# Interface swaps in an antibody Fv against an ArnR1-like protein

The target was a bacterial ArnR1-like winged helix-turn-helix domain-containing protein.

Target sequence: MLSRYDILKLISEMNPATLQALYDEISDKDKDGYSLIEELDYLLSQGLIEEYEEKGSIAYKLTEAGIKELEVLGGAVS

Starting Fv, numbered sequentially along each chain: VH: QVQLVQSGAEVKKPGESVKVSCKASGYNFAESYIHWVRQAPGQGLEWMGWILALFDITQYNEKFKGRVTITADKSTSTAYMELSSLRSEDTAVYYCARRKNRDLYWGQGTTVTVSS VL: DIQMTQSPSSLSASVGDRVTITCKASQNINKVLAWYQQKPGKAPKLLISSASSLQSGVPSRFSGSGSGTDFTLTISSLQPEDFATYFCQQSYSSPYTFGQGTKVEIK

Computed backbone of the complex, before any changes:
Amino acid sequence: MLSRYDILKLISEMNPATLQALYDEISDKDKDGYSLIEELDYLLSQGLIEEYEEKGSIAYKLTEAGIKELEVLGGAVS
Amino acid sequence: QVQLVQSGAEVKKPGESVKVSCKASGYNFAESYIHWVRQAPGQGLEWMGWILALFDITQYNEKFKGRVTITADKSTSTAYMELSSLRSEDTAVYYCARRKNRDLYWGQGTTVTVSS
Amino acid sequence: DIQMTQSPSSLSASVGDRVTITCKASQNINKVLAWYQQKPGKAPKLLISSASSLQSGVPSRFSGSGSGTDFTLTISSLQPEDFATYFCQQSYSSPYTFGQGTKVEIK
Repeated sequence: MLSRYDILKLISEMNPATLQALYDEISDKDKDGYSLIEELDYLLSQGLIEEYEEKGSIAYKLTEAGIKELEVLGGAVS
Repeated sequence: QVQLVQSGAEVKKPGESVKVSCKASGYNFAESYIHWVRQAPGQGLEWMGWILALFDITQYNEKFKGRVTITADKSTSTAYMELSSLRSEDTAVYYCARRKNRDLYWGQGTTVTVSS
Repeated sequence: DIQMTQSPSSLSASVGDRVTITCKASQNINKVLAWYQQKPGKAPKLLISSASSLQSGVPSRFSGSGSGTDFTLTISSLQPEDFATYFCQQSYSSPYTFGQGTKVEIK
């Protein structure tokens, strides 16, 4: 199961966090990619991440709100 | 330059199917969403679904689920929308659109007319 | 499903008029709203993204505002090329839905 913390953490650690790279990292947990796409859409709608184009690929980065949310969730998960 | 070029106008009879093509250029087709939206004459816009060719994933508007099939051919950078069991209320202009930052950039549209 | 309701459905205006079009969402969509312009026989064209961000090449007389459920598109001084139909669209959650449109006509 993909968590909001897991996705935010991966995005924060990757440079760049492309959609393909995110999928490759979590494919054992989400083989067809639907859960990843649903979580990314949610995070975008909440303003926690931004979508951009990196050399023709879809990529993501945390917003300031996303960084704060990751810090909050990191305290709850640890 | 990003371009979406759609197939030509279609005239169909009730009960038939239509398949509209949307050829993309100027960007990485596999790693971008293609949306399908229709507009009946004098009416508003209605989202039908999208495809992300990278994972071969689709999402459909429940209204059309069971009648609409959206596919993509990565080798030709072409998306397709097929609508089956056509009725007169399916007469519309059908648009494909590329998603960038959750916003849509539209093809020229394909007129489909369903008449007996 | 999130219903998008535009007001008015149509309006008549003169060149130079200030035009205001509203869009109301049936639930909170944050700022995840776009405005499109459509001229007869043409595909919609993106004007405003994320409620208020003006697209490159769009004249500065266009502006957008709002958050949550209530959104506004404003044309500060209407020009002849602005007679068109305008649509709002939410992409907050599927199914993505459009307002019914506002037709701006010459008076």

All complexes were modelled, and the binding outcomes drawn from them were predictions rather than measurements.

(1) The first design combined VH E31L, L52F, R98D and R102W. In the starting Fv, which served as the reference, E31 hydrogen-bonded to target S57, L52 lay against target I37, R98 formed a salt bridge with target E53, and R102 touched target L44. For predicted binding, the set was highly detrimental. The Fv could not be placed reliably on the target, so no contacts were available to explain the loss.

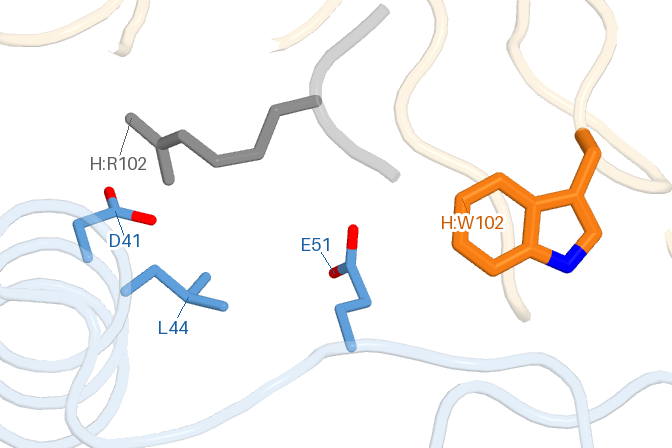
VH R102W is overlaid on the earlier pose near target D41, L44 and E51, with the old side chain gray, the new one orange and target residues blue. Here and below, any dashes link polar atoms that lie close in one sampled model; some don't hold up in repeat predictions, and the text doesn't count them.

(2) This design carried VH A30T, E31N and T58P with VL V32T. Beforehand, A30 had no stable contact, E31 hydrogen-bonded to target S57, the T58 backbone bonded to target Y34, and V32 touched target S45. With these swaps, the modelled binder held the target less firmly. N31 still touched target S57 but lacked the hydrogen bond, and the other new residues made no lasting contact. Proline cannot donate a backbone hydrogen bond, which may have contributed, although no swap was isolated.

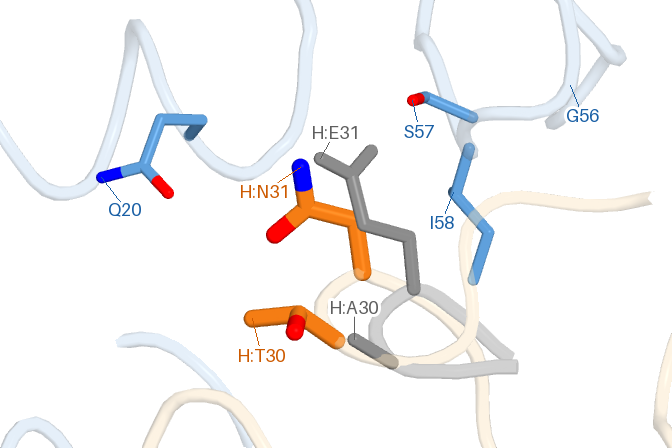
VH E31N and A30T are shown with target Q20, G56, S57 and I58.

(3) VH I57L replaced a side chain that rested on target G33 and Y34. The binder was expected to bind about as tightly, and the reference was retained. Leucine reached the same residues, suggesting that either aliphatic shape suited this patch.

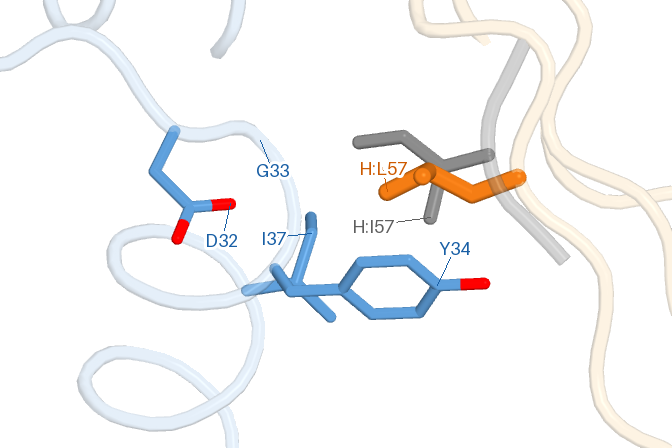
VH I57L is shown with target D32, G33, Y34 and I37.

(4) VH R102E was examined at a CDR-H3 position that touched target L44. Predicted binding was diminished. Glutamate made no stable contact, and both the VH R99 salt bridge to target D41 and the VL N30 hydrogen bond to target S45 disappeared. A negative charge was probably unwelcome near the acidic target residues D41 and E51.

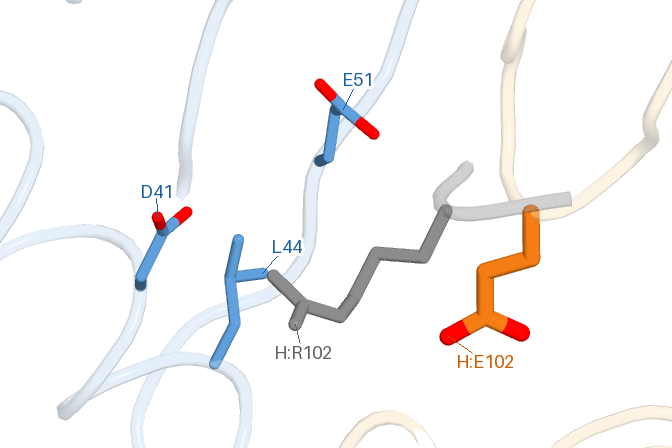
VH R102E is shown with target D41, L44 and E51.

(5) VH Y33H, F55A and N101H were combined with VL Y92W. In the reference, Y33 touched target I58, F55 covered target L19 and Y23, the N101 backbone bonded to target E51, and Y92 contacted target S45 and Q46. The computed hold on the target loosened sharply. No dependable pose emerged. Loss of aromatic packing was a plausible cause, but the swaps could not be assessed separately.

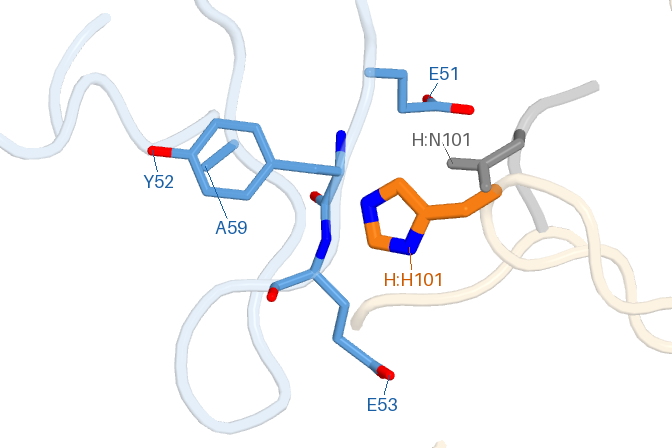
VH N101H is overlaid on the earlier pose near target E51, Y52, E53 and A59.

(6) The binder was changed by VH R102Q, replacing the arginine that lay against target L44. Enhanced binding was predicted, and this design became the reference. Glutamine kept that contact, while VH E31 lost its hydrogen bond to target S57. The contacts did not explain the gain, although a smaller, neutral polar side chain may have fitted more easily.

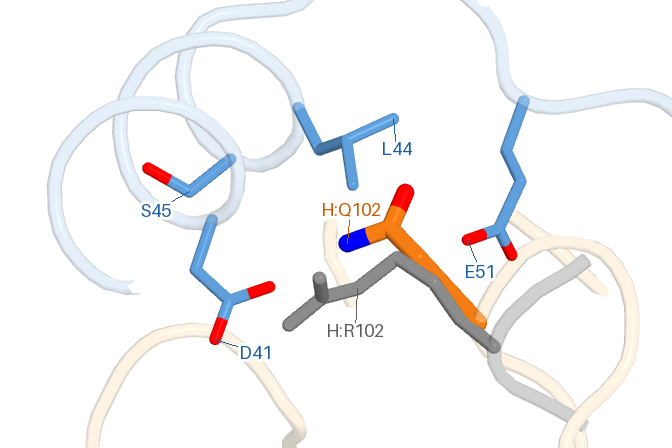
VH R102Q is shown with target D41, L44, S45 and E51.

(7) This design joined VH Y33L, I57E and T58I to VL Y92M. In the new reference, Y33 lay against target I37 and I58, I57 rested on target Y34, T58 only grazed that tyrosine, and Y92 contacted target S45 and Q46. As far as predicted binding went, the combination was strongly detrimental. Its placement was too uncertain to yield contacts. Introducing a charge beside the ring of target Y34 was one possible cause among several.

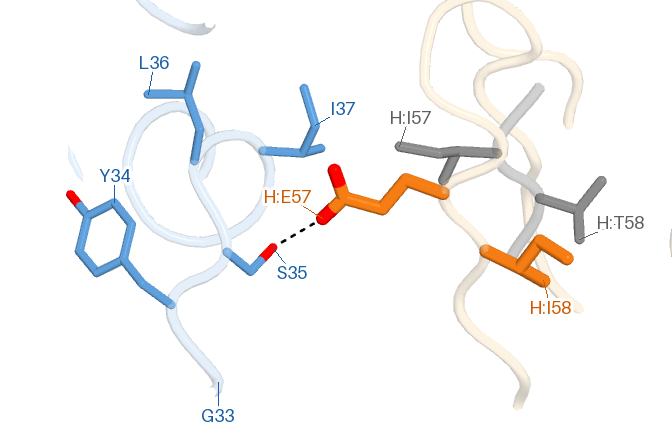
VH I57E and T58I are shown with target G33 through I37.

(8) VH N101M altered a residue whose backbone hydrogen-bonded to target E51. With this swap, the binder was predicted to hold the target less firmly. The backbone bond survived, so the contacts left the decline unexplained. A short polar side chain may have suited this acidic strand better than a long nonpolar one.

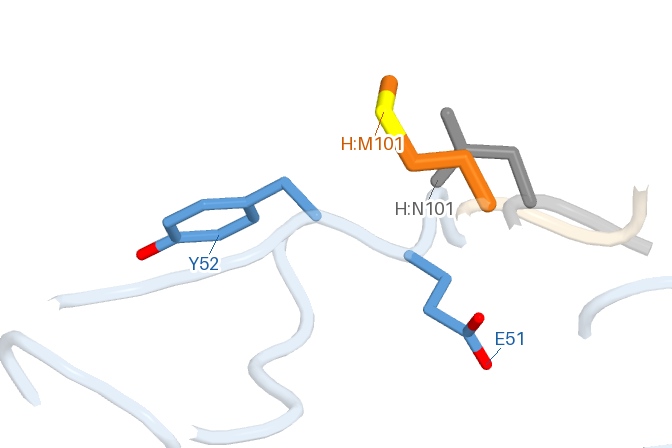
VH N101M is shown with target E51 and Y52.

(9) VH T58A and R98N were made alongside VL N30L and Y92S. Previously, T58 brushed target Y34, R98 paired with target E53, N30 bonded to the backbone of target S45, and Y92 touched that serine and bonded to target Q46. The binder was expected to bind far less tightly. No reliable complex was obtained. The simultaneous removal of several polar partners may have been responsible.

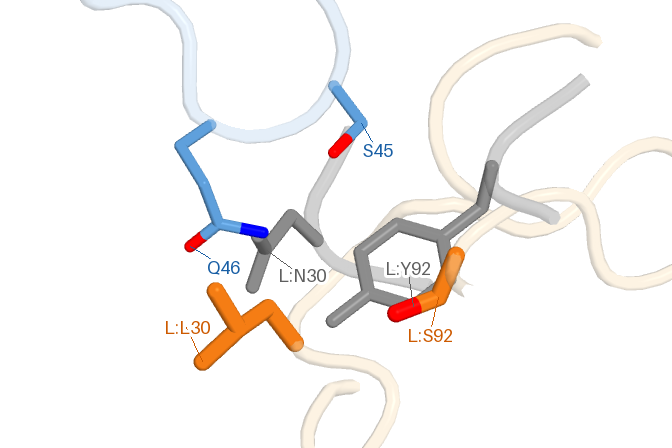
VL Y92S and N30L are shown with target S45 and Q46.

(10) VH I57Q was examined alone, where isoleucine rested on target Y34. Predicted binding was greatly diminished, and the Fv had no well-defined position. Since leucine had been tolerated and the design containing glutamate had fared poorly, this site appeared to need a hydrophobic side chain.

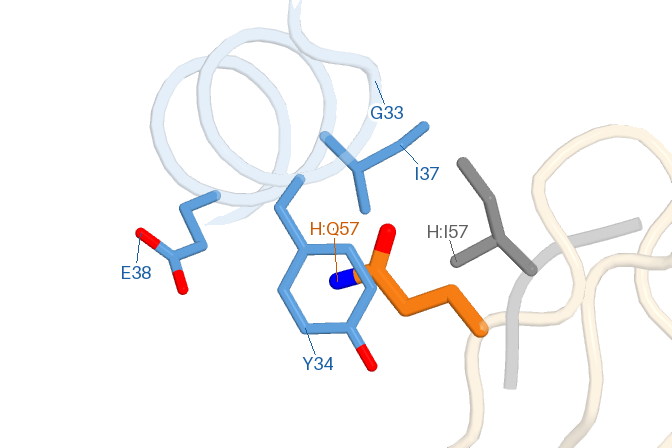
VH I57Q is shown with target G33, Y34, I37 and E38.

(11) This design carried VH Y33F, L54M, F55W and R98T. Y33 had touched target I37 and I58, L54 and F55 had shared target L19, F55 had also met target Y23, and R98 had paired with target E53. The modelled hold loosened severely, leaving no trustworthy pose. The first three swaps preserved hydrophobic character, but their effects could not be separated from that of removing the arginine.

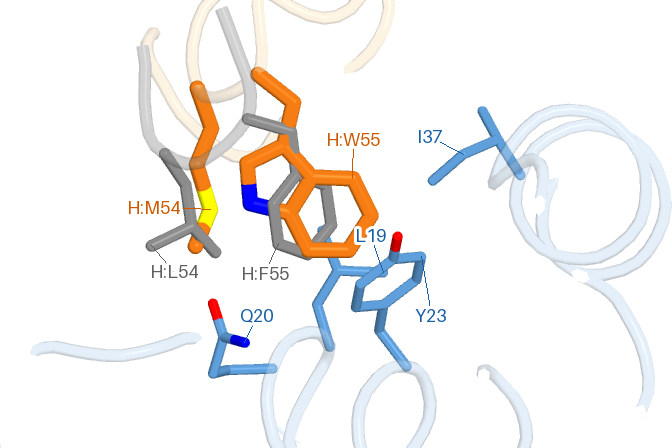
VH F55W and L54M are shown with target L19, Q20, Y23 and I37.

(12) The binder was changed by VH Q102Y, at the glutamine touching target L44. A large impairment of binding was predicted. Tyrosine nevertheless kept that contact, hydrogen-bonded to the backbone of target I49, and used its own backbone to bond to target E51. Elsewhere, VH N28 gained bonds to target G56 and S57, while VH E31 lost one to target I58. These contacts did not account for the decline. A bulky ring may have fitted poorly, which was also compatible with the tryptophan result in design 1.

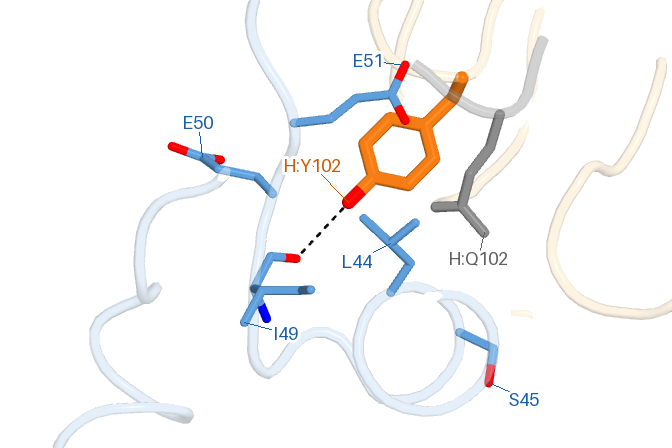
VH Q102Y is shown with target L44, S45, I49, E50 and E51.

(13) VL Y96K replaced a CDR-L3 tyrosine in marginal contact with target D41. For predicted binding, the swap was beneficial, and it joined VH R102Q in the reference. Lysine also only grazed target D41, but the pose shifted. VH E31 gained packing against target L19 and I58, while the salt bridges from VH R98 to target E53 and from VH R99 to target E51 were lost. Attraction between the lysine and the acidic helix may have favored the new placement.

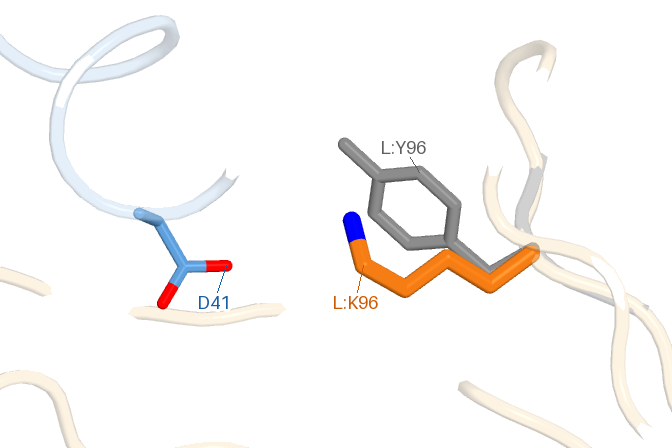
VL Y96K is shown near target D41, with the old binder overlaid on the new pose.

(14) VL V32Y, S91A, S93G and S94T were made together. V32 had touched target Q46, S91 had brushed target Y42, and S93 and S94 had lacked stable contacts. The modelled binder held the target more firmly, and all four swaps were carried forward. Y32 still lay against target Q46, to which the A91 backbone now hydrogen-bonded. The G93 and T94 backbones and the T94 side chain bonded to target Y42. A closer fit of CDR-L3 to this helix was the likely reason, although no single swap could be credited.

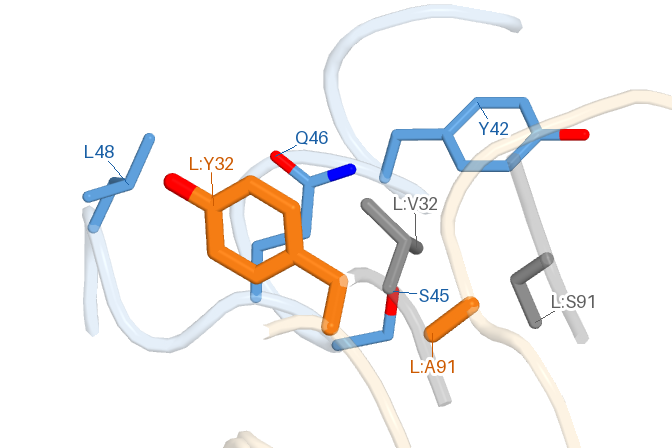
VL S91A and V32Y are shown with target Y42, S45, Q46 and L48.

(15) VL K96Y restored the original tyrosine in place of a lysine that by now formed a salt bridge with target D41. The predicted hold loosened greatly. Tyrosine made no stable contact, and the pose shifted again. VH R98 and R99 regained their bridges to target E53 and E51, while VH E31 lost its packing against target L19 and I58. This reversal supported the inference that the lysine anchored the more favorable pose.

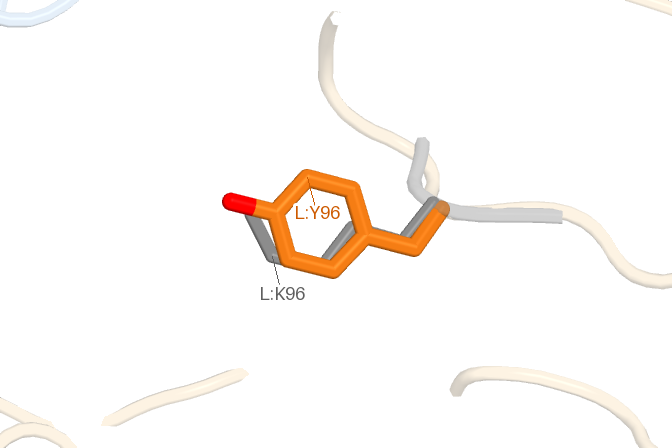
VL K96Y is shown with the old binder overlaid on the new pose and no target residue near enough to draw.

Design 14 was the best overall and was predicted to bind far better than the starting Fv. It carried VH R102Q and VL V32Y, S91A, S93G, S94T and Y96K.

Final Fv: VH: QVQLVQSGAEVKKPGESVKVSCKASGYNFAESYIHWVRQAPGQGLEWMGWILALFDITQYNEKFKGRVTITADKSTSTAYMELSSLRSEDTAVYYCARRKNQDLYWGQGTTVTVSS VL: DIQMTQSPSSLSASVGDRVTITCKASQNINKYLAWYQQKPGKAPKLLISSASSLQSGVPSRFSGSGSGTDFTLTISSLQPEDFATYFCQQAYGTPKTFGQGTKVEIK

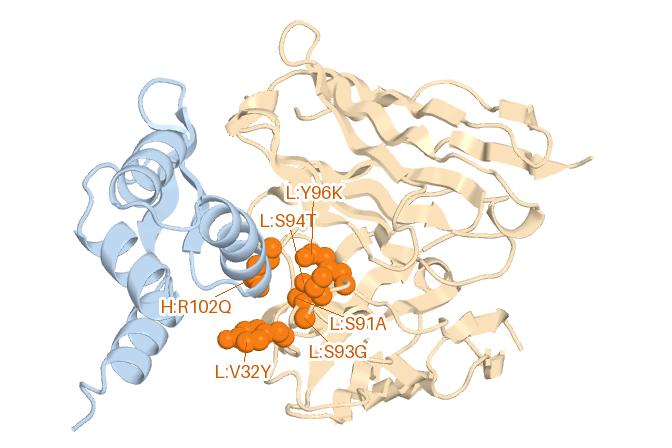
The final complex is shown with the target pale blue, the binder pale orange and side chains that differ from the start as orange spheres.

Overall, the predictions favored a binder that paired hydrophobic packing with positive charge near target D41. In the confidently modelled final complex, VH Y33, W50, L52, L54, F55 and I57 covered the surface around target L19, Y23, Y34 and I37. Of these positions, only VH 57 was varied alone, and it called for an aliphatic side chain such as isoleucine or leucine. Target D41 formed salt bridges with VL K96 and VH R99 and a hydrogen bond with VH H35. The lysine had the clearest support, whereas the bridges to target E51 and E53 were dispensable in the shifted pose.

Around that core, the predictions favored neutral amides in CDR-H3, with asparagine at VH 101 beside target E51 and glutamine at VH 102 beside target S45. They also favored, as a set, tyrosine at VL 32 and small residues at VL 91, 93 and 94, whose backbones bonded to target Y42 and Q46. The swaps to avoid were a polar residue at VH 57, methionine at VH 101, an acidic or bulky aromatic residue at VH 102, and a return to tyrosine at VL 96.